Antibody variants against a DC1 domain-containing protein

The starting design was an antibody Fv that sat across the N-terminal loop of a DC1 domain-containing protein from Musaceae. The target sequence may represent a single domain of that protein.

Target: MTRIRHFTHPNCVLTLTCQQSFICNGCGVAGYGNSYRCNRCDFDLHESCAKCPQSISCSMHCHSLTLTQSGGCRTCSVCCQTTSQLVYQCGPCGFVAHPLCVQGRRC

Starting design: VH: QITLKESGPTLVKPTQTLTLTCTFSGFSPVAPFAEDSWIRQPPGKALEWLASIGLQGDKFYNPSLKSRLTVTKDTSKNQVVLTMTNMDPVDTATYYCARLTEWLEWYWGQGTLVTVSS VL: DIQMTQSPSSLSTSVGDRVTITCRASQDIERDVAWYQQKPGKAPKLLIYDATTLRSGVASRFSGSGSGTDFTFTISSLQPEDVATYFCQQDDNVRFTFGQGTKLEIK

Folding the sequences together gives this model.
Amino acid sequence: MTRIRHFTHPNCVLTLTCQQSFICNGCGVAGYGNSYRCNRCDFDLHESCAKCPQSISCSMHCHSLTLTQSGGCRTCSVCCQTTSQLVYQCGPCGFVAHPLCVQGRRC
Amino acid sequence: QITLKESGPTLVKPTQTLTLTCTFSGFSPVAPFAEDSWIRQPPGKALEWLASIGLQGDKFYNPSLKSRLTVTKDTSKNQVVLTMTNMDPVDTATYYCARLTEWLEWYWGQGTLVTVSS
Amino acid sequence: DIQMTQSPSSLSTSVGDRVTITCRASQDIERDVAWYQQKPGKAPKLLIYDATTLRSGVASRFSGSGSGTDFTFTISSLQPEDVATYFCQQDDNVRFTFGQGTKLEIK
């Protein structure tokens, strides 16, 4: 769909917009091409970040992971790079990952 | 089938506190949504937004009523609860809950008429 | 707050006629308009959202158009069952607001 209201940015509708480059405000990782964007707020999400289910199971962790806004400054358990607001996590286990690191591989 | 159902008292005396519960069913448990909202409609009058609560628990209140309103949710019961203090006869209205999906579609409950009188 | 000015406040017309109702927003709200039908004693029924998207199961004689500040709701050929009050809603932000309504009657 071309227009969505995402829980990470509840005060704006995000519109699918083709850009040369952007930084995803969800995961903090660079993106190219399409983003779900609010021009008013200068807010962008990767298409894949915007389409994240609230919970998933994946082969990288034996428990289900919950999509949350954890505030960043964590280390992704998959790629070892710093996370941003939007992560998949298992709170009790300490597993944290970028949405992009787990979205391409469904458990 | 997707449903929202408001429950609570239908008659409240002036100064009492109203507590209404909205119960959601039929939504996919893994699908995100934007917000759950409470709206009221006095007889013969326009709809008025009261309060909203987001998926992550962020709360938003109508500024003219903020001191009287509390919205909370119970994720385990799939419920959203509105509390409104110091009820007055002018607060007589049908109270609705509604959910805004990620895809900009609104789902409404049937509403519950709350009458405030002695 | 964003004010929605709806016109006309009432309308009386004949079966088969084209009905047009307008809403004007006090500021640019892109396409963030929904249209509702409400019959006495009943909850509002969503007909159109995102300015132009017809909800599944809603008759094709209903349509919406507009963007920015000016929005139009149309019934292409009025049917007897369409007697109701119709109103717009802006949902551009969490503090959403409603038009005062248009009471539609048949002559």

HC and LC denote the binder's heavy and light chains, each numbered sequentially rather than by an antibody convention. All structures were predicted, and the binding outcomes were computed from them rather than measured.

The interface centred on target Arg3 and Arg5. Arg3 formed salt bridges with LC Glu30, Asp32 and Asp50, with the like-charged LC Arg31 close by. Arg5 paired with HC Glu35, lay against HC Ala34 and Leu100, and made a main-chain hydrogen bond with HC Glu102. HC Trp103 and Leu104 covered the start of the target chain, HC Leu55 and Gln56 met target Phe7, and LC Asp92 reached target Arg40 in a helix.

The first trial put aspartate in place of HC Pro29. With this installed, the binder was predicted to be equivalent to the start, which remained the reference, meaning the best design so far. The proline had only grazed target Gln54, and the aspartate found no lasting partner, so little appeared to depend on this side chain.

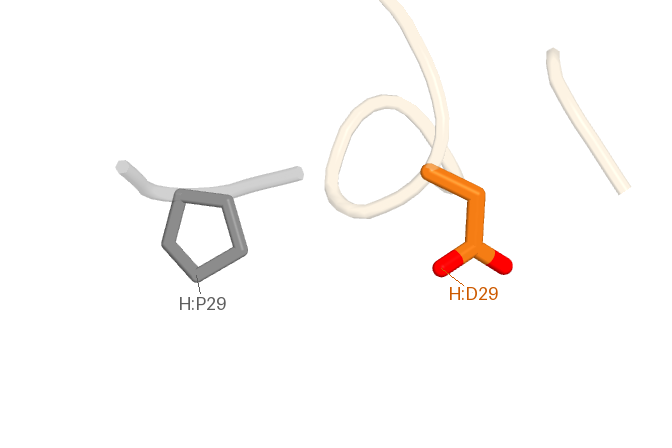
Aspartate in place of HC Pro29, with the old binder laid onto the new pose and no target residue near enough to draw; close-ups show old side chains gray, new ones orange and target residues blue. The close-ups each come from a single predicted structure, whose polar contacts are dashed; the text counts only contacts that most of the models share.

Leucine in place of LC Asp92 left predicted affinity diminished versus the reference. The aspartate had formed a salt bridge with target Arg40, which leucine cannot do. The variant could not be placed reliably on the target, so the missing charge pair was only a likely cause.

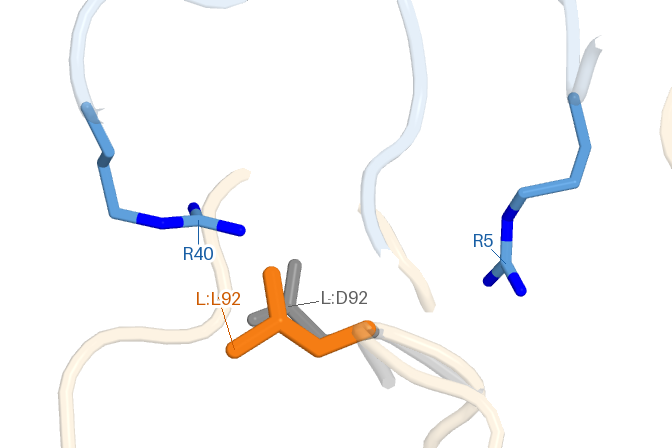
Leucine in place of LC Asp92, with target Arg5 and Arg40.

The next trial combined glutamine in place of HC Leu104 with leucine in place of LC Asp28. In terms of predicted binding, this was a step backward. HC Leu104 had nestled among target Arg3, Ile4, Arg5 and Val13, whereas LC Asp28 had just brushed target Arg40. Making the central leucine polar seemed the costlier change, but no dependable pose emerged and neither replacement was tested alone.

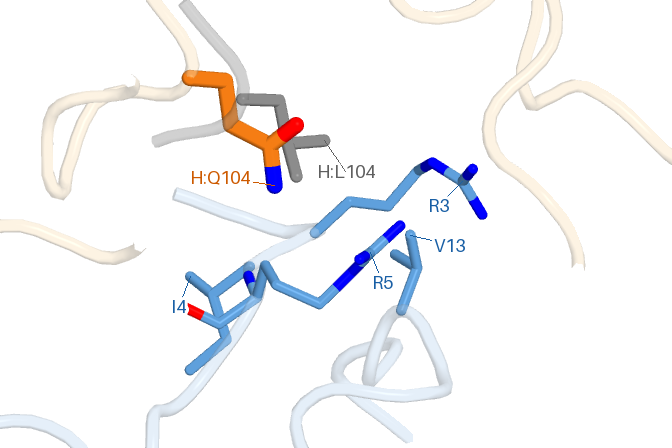
Glutamine in place of HC Leu104, laid onto the earlier design's pose, with target Arg3, Ile4, Arg5 and Val13.

With lysine in place of HC Ala34 and arginine in place of LC Asp50, the modelled hold on the target loosened greatly. The alanine had rested against target Arg5, and the aspartate had paired with target Arg3. Each replacement would bring a long, positive side chain up to an arginine. Repulsion and crowding were plausible, though the variant's placement was too uncertain to show either.

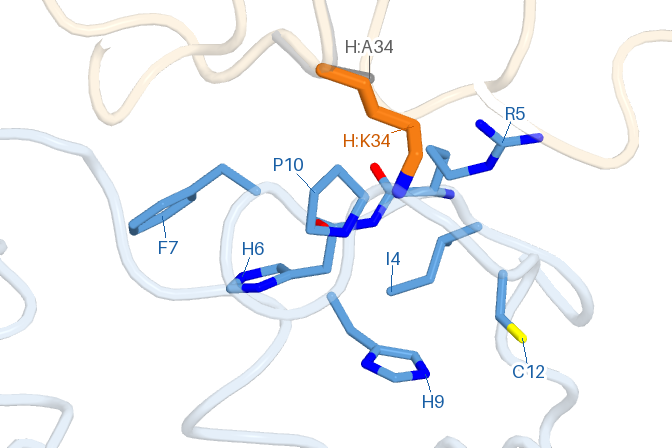
Lysine in place of HC Ala34, laid onto the earlier design's pose, with target residues including Arg5, His6 and Phe7.

Leucine then went in place of HC Glu35, and per the model, binding moved sharply upward. The salt bridge to target Arg5 disappeared, and the leucine made no stable target contact. Its neighbours, however, engaged differently: HC Phe33 took over from HC Ala34 against Arg5, while HC Pro32 met target His6 and formed a main-chain hydrogen bond with target Phe7. The benefit probably came from this reseating of CDR-H1. The variant became the reference.

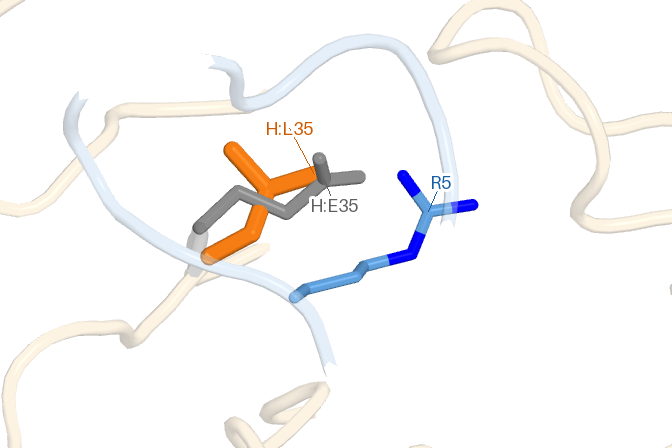
Leucine in place of HC Glu35, with target Arg5.

With isoleucine in place of HC Asp58 and tyrosine in place of LC Asp50, the design was predicted to be an inferior binder. The isoleucine packed against target Pro10, which HC Asp58 had scarcely reached. The tyrosine still touched target Arg3 but offered no salt bridge, and CDR-H1 lost its main-chain bonds from HC Val30 and Pro32. Those losses apparently outweighed the added packing.

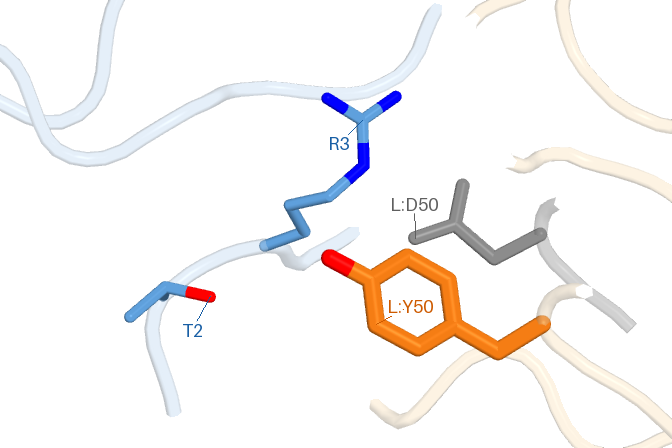
Tyrosine in place of LC Asp50, with target Thr2 and Arg3.

Methionine in place of HC Leu104, together with leucine in place of LC Asp50, left computed affinity greatly diminished. The methionine kept contact with target Arg5 and Val13 but gave up Arg3 and Ile4. The new leucine lay against Arg3 without balancing its charge. Poorer fit and the lost salt bridge could both have contributed.

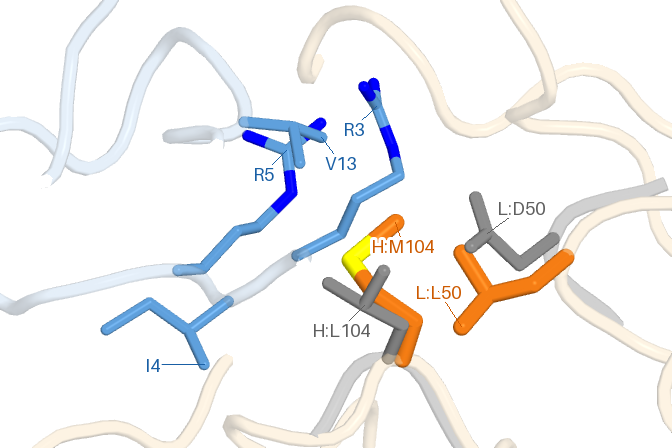
Methionine in place of HC Leu104 and leucine in place of LC Asp50, with target Arg3, Ile4, Arg5 and Val13.

In terms of predicted binding, tyrosine in place of HC Phe60 was an improvement over the reference. The phenylalanine had skimmed target Asn11, and the tyrosine touched target Pro10 just as lightly. A hydroxyl may suit the rim of an interface, but the contacts did not explain the gain. The tyrosine was carried forward with HC Leu35.

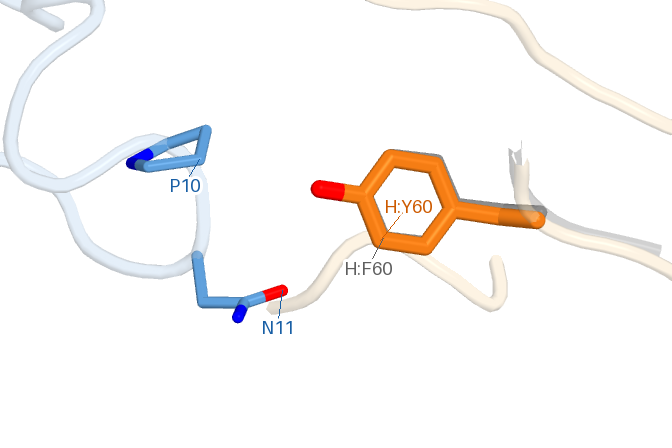
Tyrosine in place of HC Phe60, with target Pro10 and Asn11.

With aspartate in place of HC Tyr60 and leucine in place of LC Arg31, the modelled hold was unchanged. The aspartate had no persistent target contact, while the leucine preserved packing against target Arg3 and removed a like charge beside it. Relief of repulsion might have offset the loss of tyrosine, but the effects could not be separated. Neither replacement was kept.

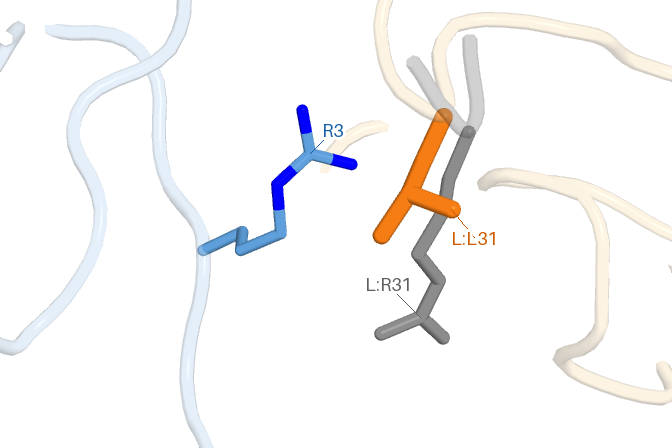
Leucine in place of LC Arg31, with target Arg3.

After tryptophan went in place of LC Asp50, modelled binding moved downward. The indole lay against target Arg3, but the salt bridge was gone, and HC Leu104 and LC Arg31 no longer packed against that arginine. An aromatic ring can interact well with a guanidinium group, yet here it seemed a poor substitute for a compact carboxylate.

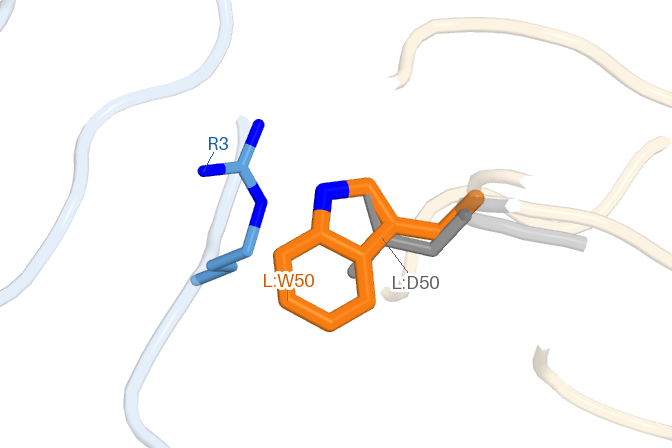
Tryptophan in place of LC Asp50, with target Arg3.

With tyrosine installed in place of LC Asp50, this time alone, the binder was predicted to be inferior. The tyrosine hydrogen-bonded to target Arg3 and packed against it and target Val13. However, the salt bridge from LC Asp32 was lost along with that from Asp50. As with tryptophan, a bulky neutral residue appeared to disturb the acidic site around Arg3.

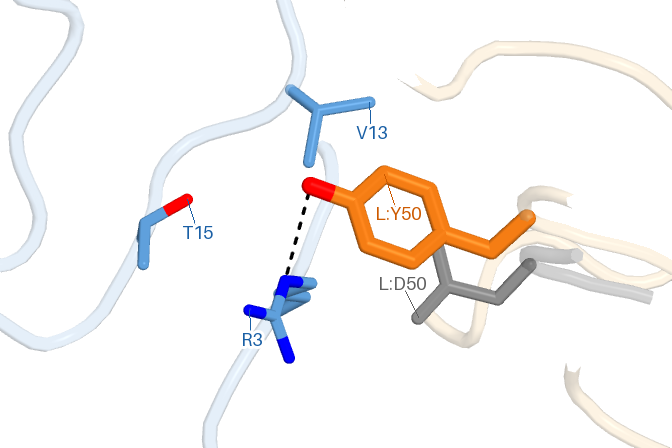
Tyrosine in place of LC Asp50, with target Arg3, Val13 and Thr15.

Aspartate in place of HC Val30 retained the predicted affinity of the reference. The valine had packed against target Pro53 and made a main-chain bond with target Gln54, whereas the aspartate merely grazed Gln54 and Ser55. HC Pro32 and Phe33 also lost contacts, but HC Ala34 met target Arg5 and HC Leu35 met target Pro10, perhaps in compensation. The reference stood.

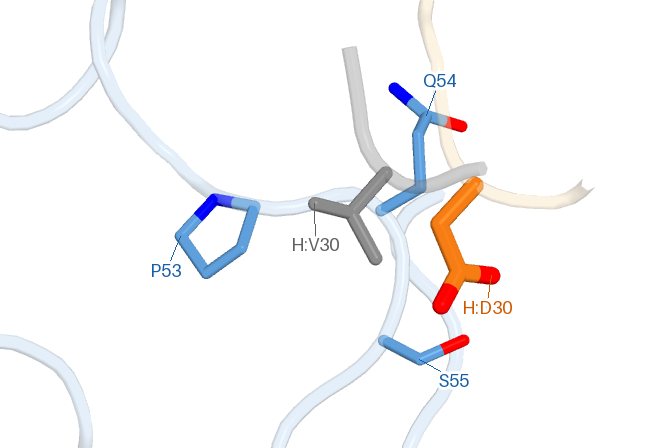
Aspartate in place of HC Val30, with target Pro53, Gln54 and Ser55.

For computed binding, threonine in place of HC Pro32 was neither a gain nor a loss, and it was not kept. Packing against target His6 lapsed, as did the bond from HC Val30 to target Gln54. The main-chain bond to target Phe7 survived, suggesting that it did not require the proline ring.

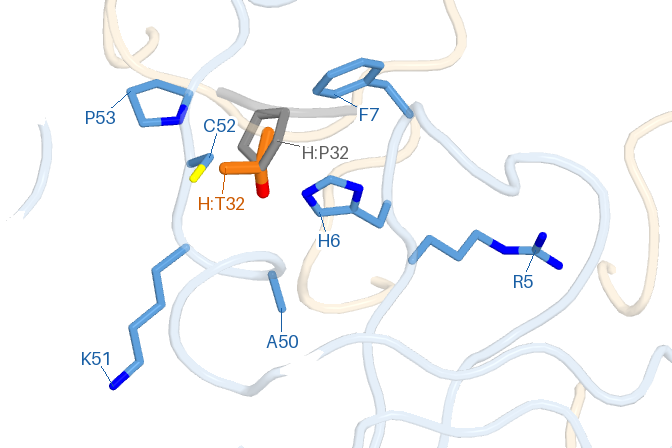
Threonine in place of HC Pro32, with target residues including His6, Phe7 and Pro53.

With histidine in place of HC Phe33 and arginine in place of HC Leu100, the predicted hold loosened greatly. The phenylalanine had covered target Arg5, His6 and Pro10; the histidine met target Phe7 instead, and HC Val30 lost its contacts. The arginine packed against Arg5 as the leucine had, but brought a like charge with it. A new salt bridge from LC Asp91 to Arg5 evidently did not compensate, and either replacement could have dominated.

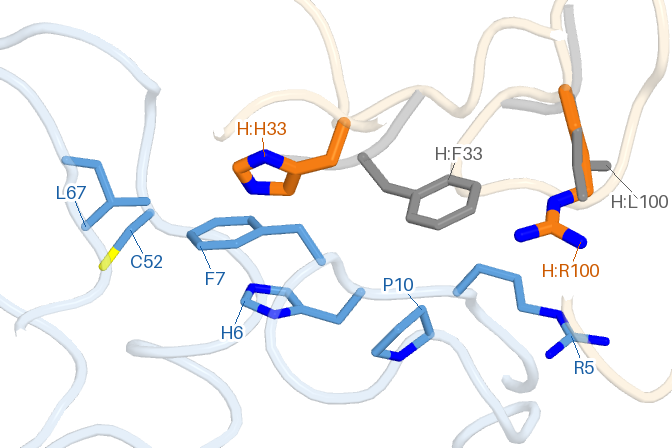
Histidine in place of HC Phe33 and arginine in place of HC Leu100, with target residues including Arg5, His6, Phe7 and Pro10.

Per the model, tyrosine in place of LC Asp28 moved binding neither up nor down. Neither side chain engaged the target consistently, which probably explained the tolerance for so large a change in size and charge. The reference stayed as it was.

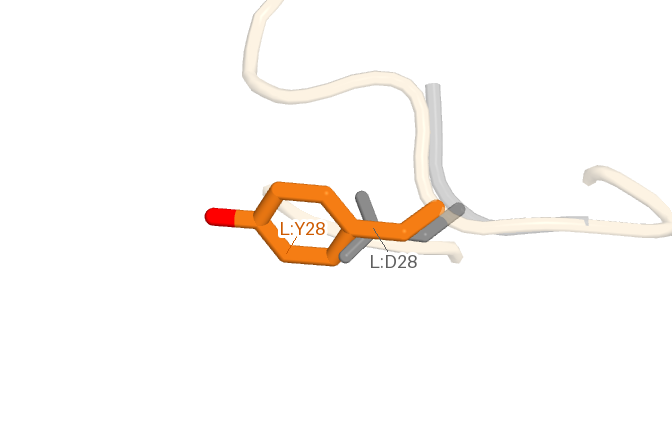
Tyrosine in place of LC Asp28, with no target residue near enough to draw.

With histidine in place of HC Pro32 and methionine in place of HC Phe33, the design was predicted to be an equivalent binder. The old pair had lain along target Arg5, His6, Phe7 and Pro10. The histidine now brushed target Pro53 and Gln54, and the methionine made a backbone hydrogen bond to Gln54. Meanwhile HC Ala34 covered Arg5, and HC Leu35 and Tyr60 covered Pro10. CDR-H1 seemed to have more than one workable arrangement, and the reference was retained.

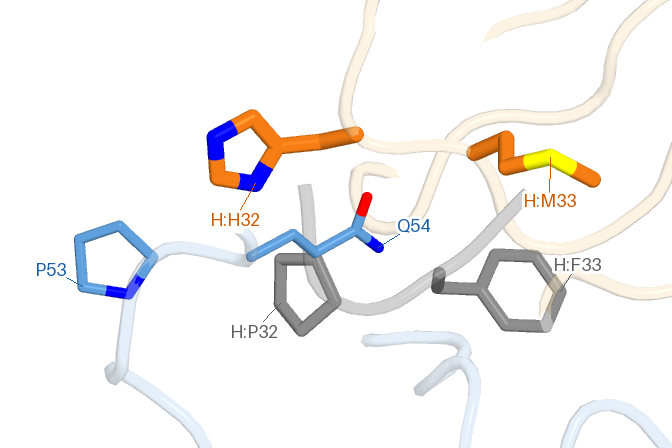
Histidine in place of HC Pro32 and methionine in place of HC Phe33, with the old binder laid onto the new pose beside target Pro53 and Gln54.

Phenylalanine in place of HC Trp103, with threonine in place of LC Val94, improved predicted affinity over the reference. The smaller ring reached target Met1 and Ile4, where the tryptophan in the reference had met only Met1. Threonine, similar in shape to valine, kept the packing against target Asn11 and added a hydrogen bond to it. LC Asn93 also gained a backbone hydrogen bond to target Arg5. Either replacement could have helped, and both entered the reference.

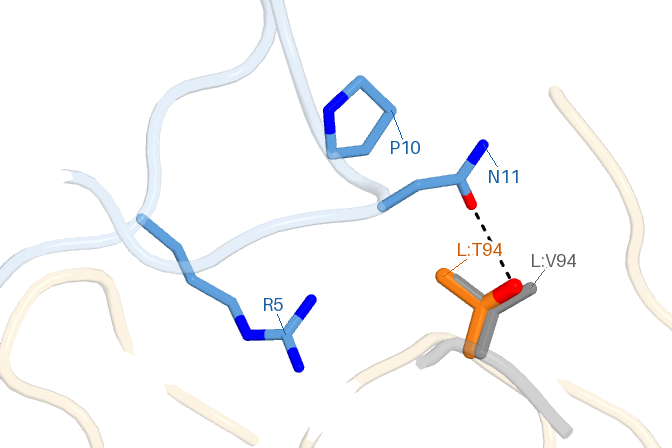
Threonine in place of LC Val94, with target Arg5, Pro10 and Asn11.

With asparagine in place of LC Asp32, the modelled hold was unchanged. The salt bridge to target Arg3 became a hydrogen bond, which apparently sufficed while LC Glu30 and Asp50 supplied negative charge. The replacement was not carried forward.

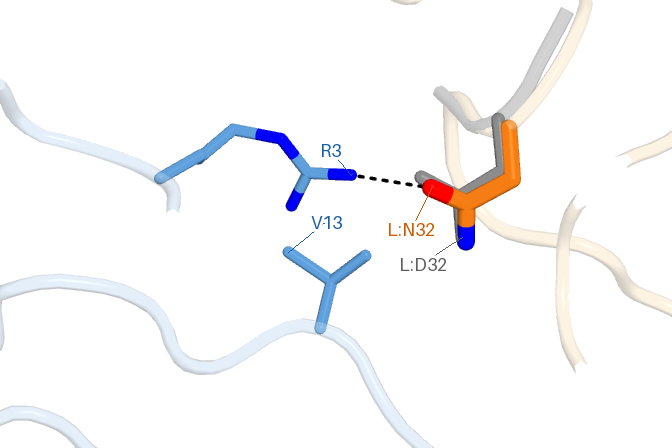
Asparagine in place of LC Asp32, with target Arg3 and Val13.

The best design of the series differed from the start by HC Leu35, Tyr60 and Phe103 and LC Thr94, and it was predicted to bind far better.

Final design: VH: QITLKESGPTLVKPTQTLTLTCTFSGFSPVAPFALDSWIRQPPGKALEWLASIGLQGDKYYNPSLKSRLTVTKDTSKNQVVLTMTNMDPVDTATYYCARLTEFLEWYWGQGTLVTVSS VL: DIQMTQSPSSLSTSVGDRVTITCRASQDIERDVAWYQQKPGKAPKLLIYDATTLRSGVASRFSGSGSGTDFTFTISSLQPEDVATYFCQQDDNTRFTFGQGTKLEIK

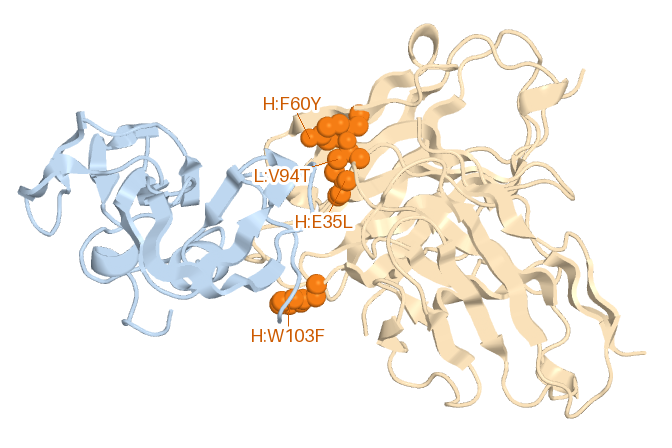
The final complex, with the target pale blue, the binder pale orange and side chains that differ from the start as orange spheres.

Overall, the predictions favored an acidic site for target Arg3 and a largely nonpolar surround, with backbone hydrogen bonds, for target Arg5. Near Arg3, every variant lacking LC Asp50 fared worse, whereas LC position 32 accepted a neutral amide. LC Asp92 was preferred to leucine opposite target Arg40. HC Leu100 and Leu104 supplied the central packing, and leucine was strongly favored over glutamate at HC position 35, probably for how it let CDR-H1 settle.

Around that core, the predictions favored tyrosine over phenylalanine at HC position 60, and HC Phe103 together with LC Thr94. HC positions 29, 30 and 32 and LC position 28 tolerated the single replacements tried. The changes to avoid were removing the acids at LC positions 50 and 92 and, on the evidence of paired replacements only, altering HC Leu104 or adding positive charge beside target Arg3 and Arg5.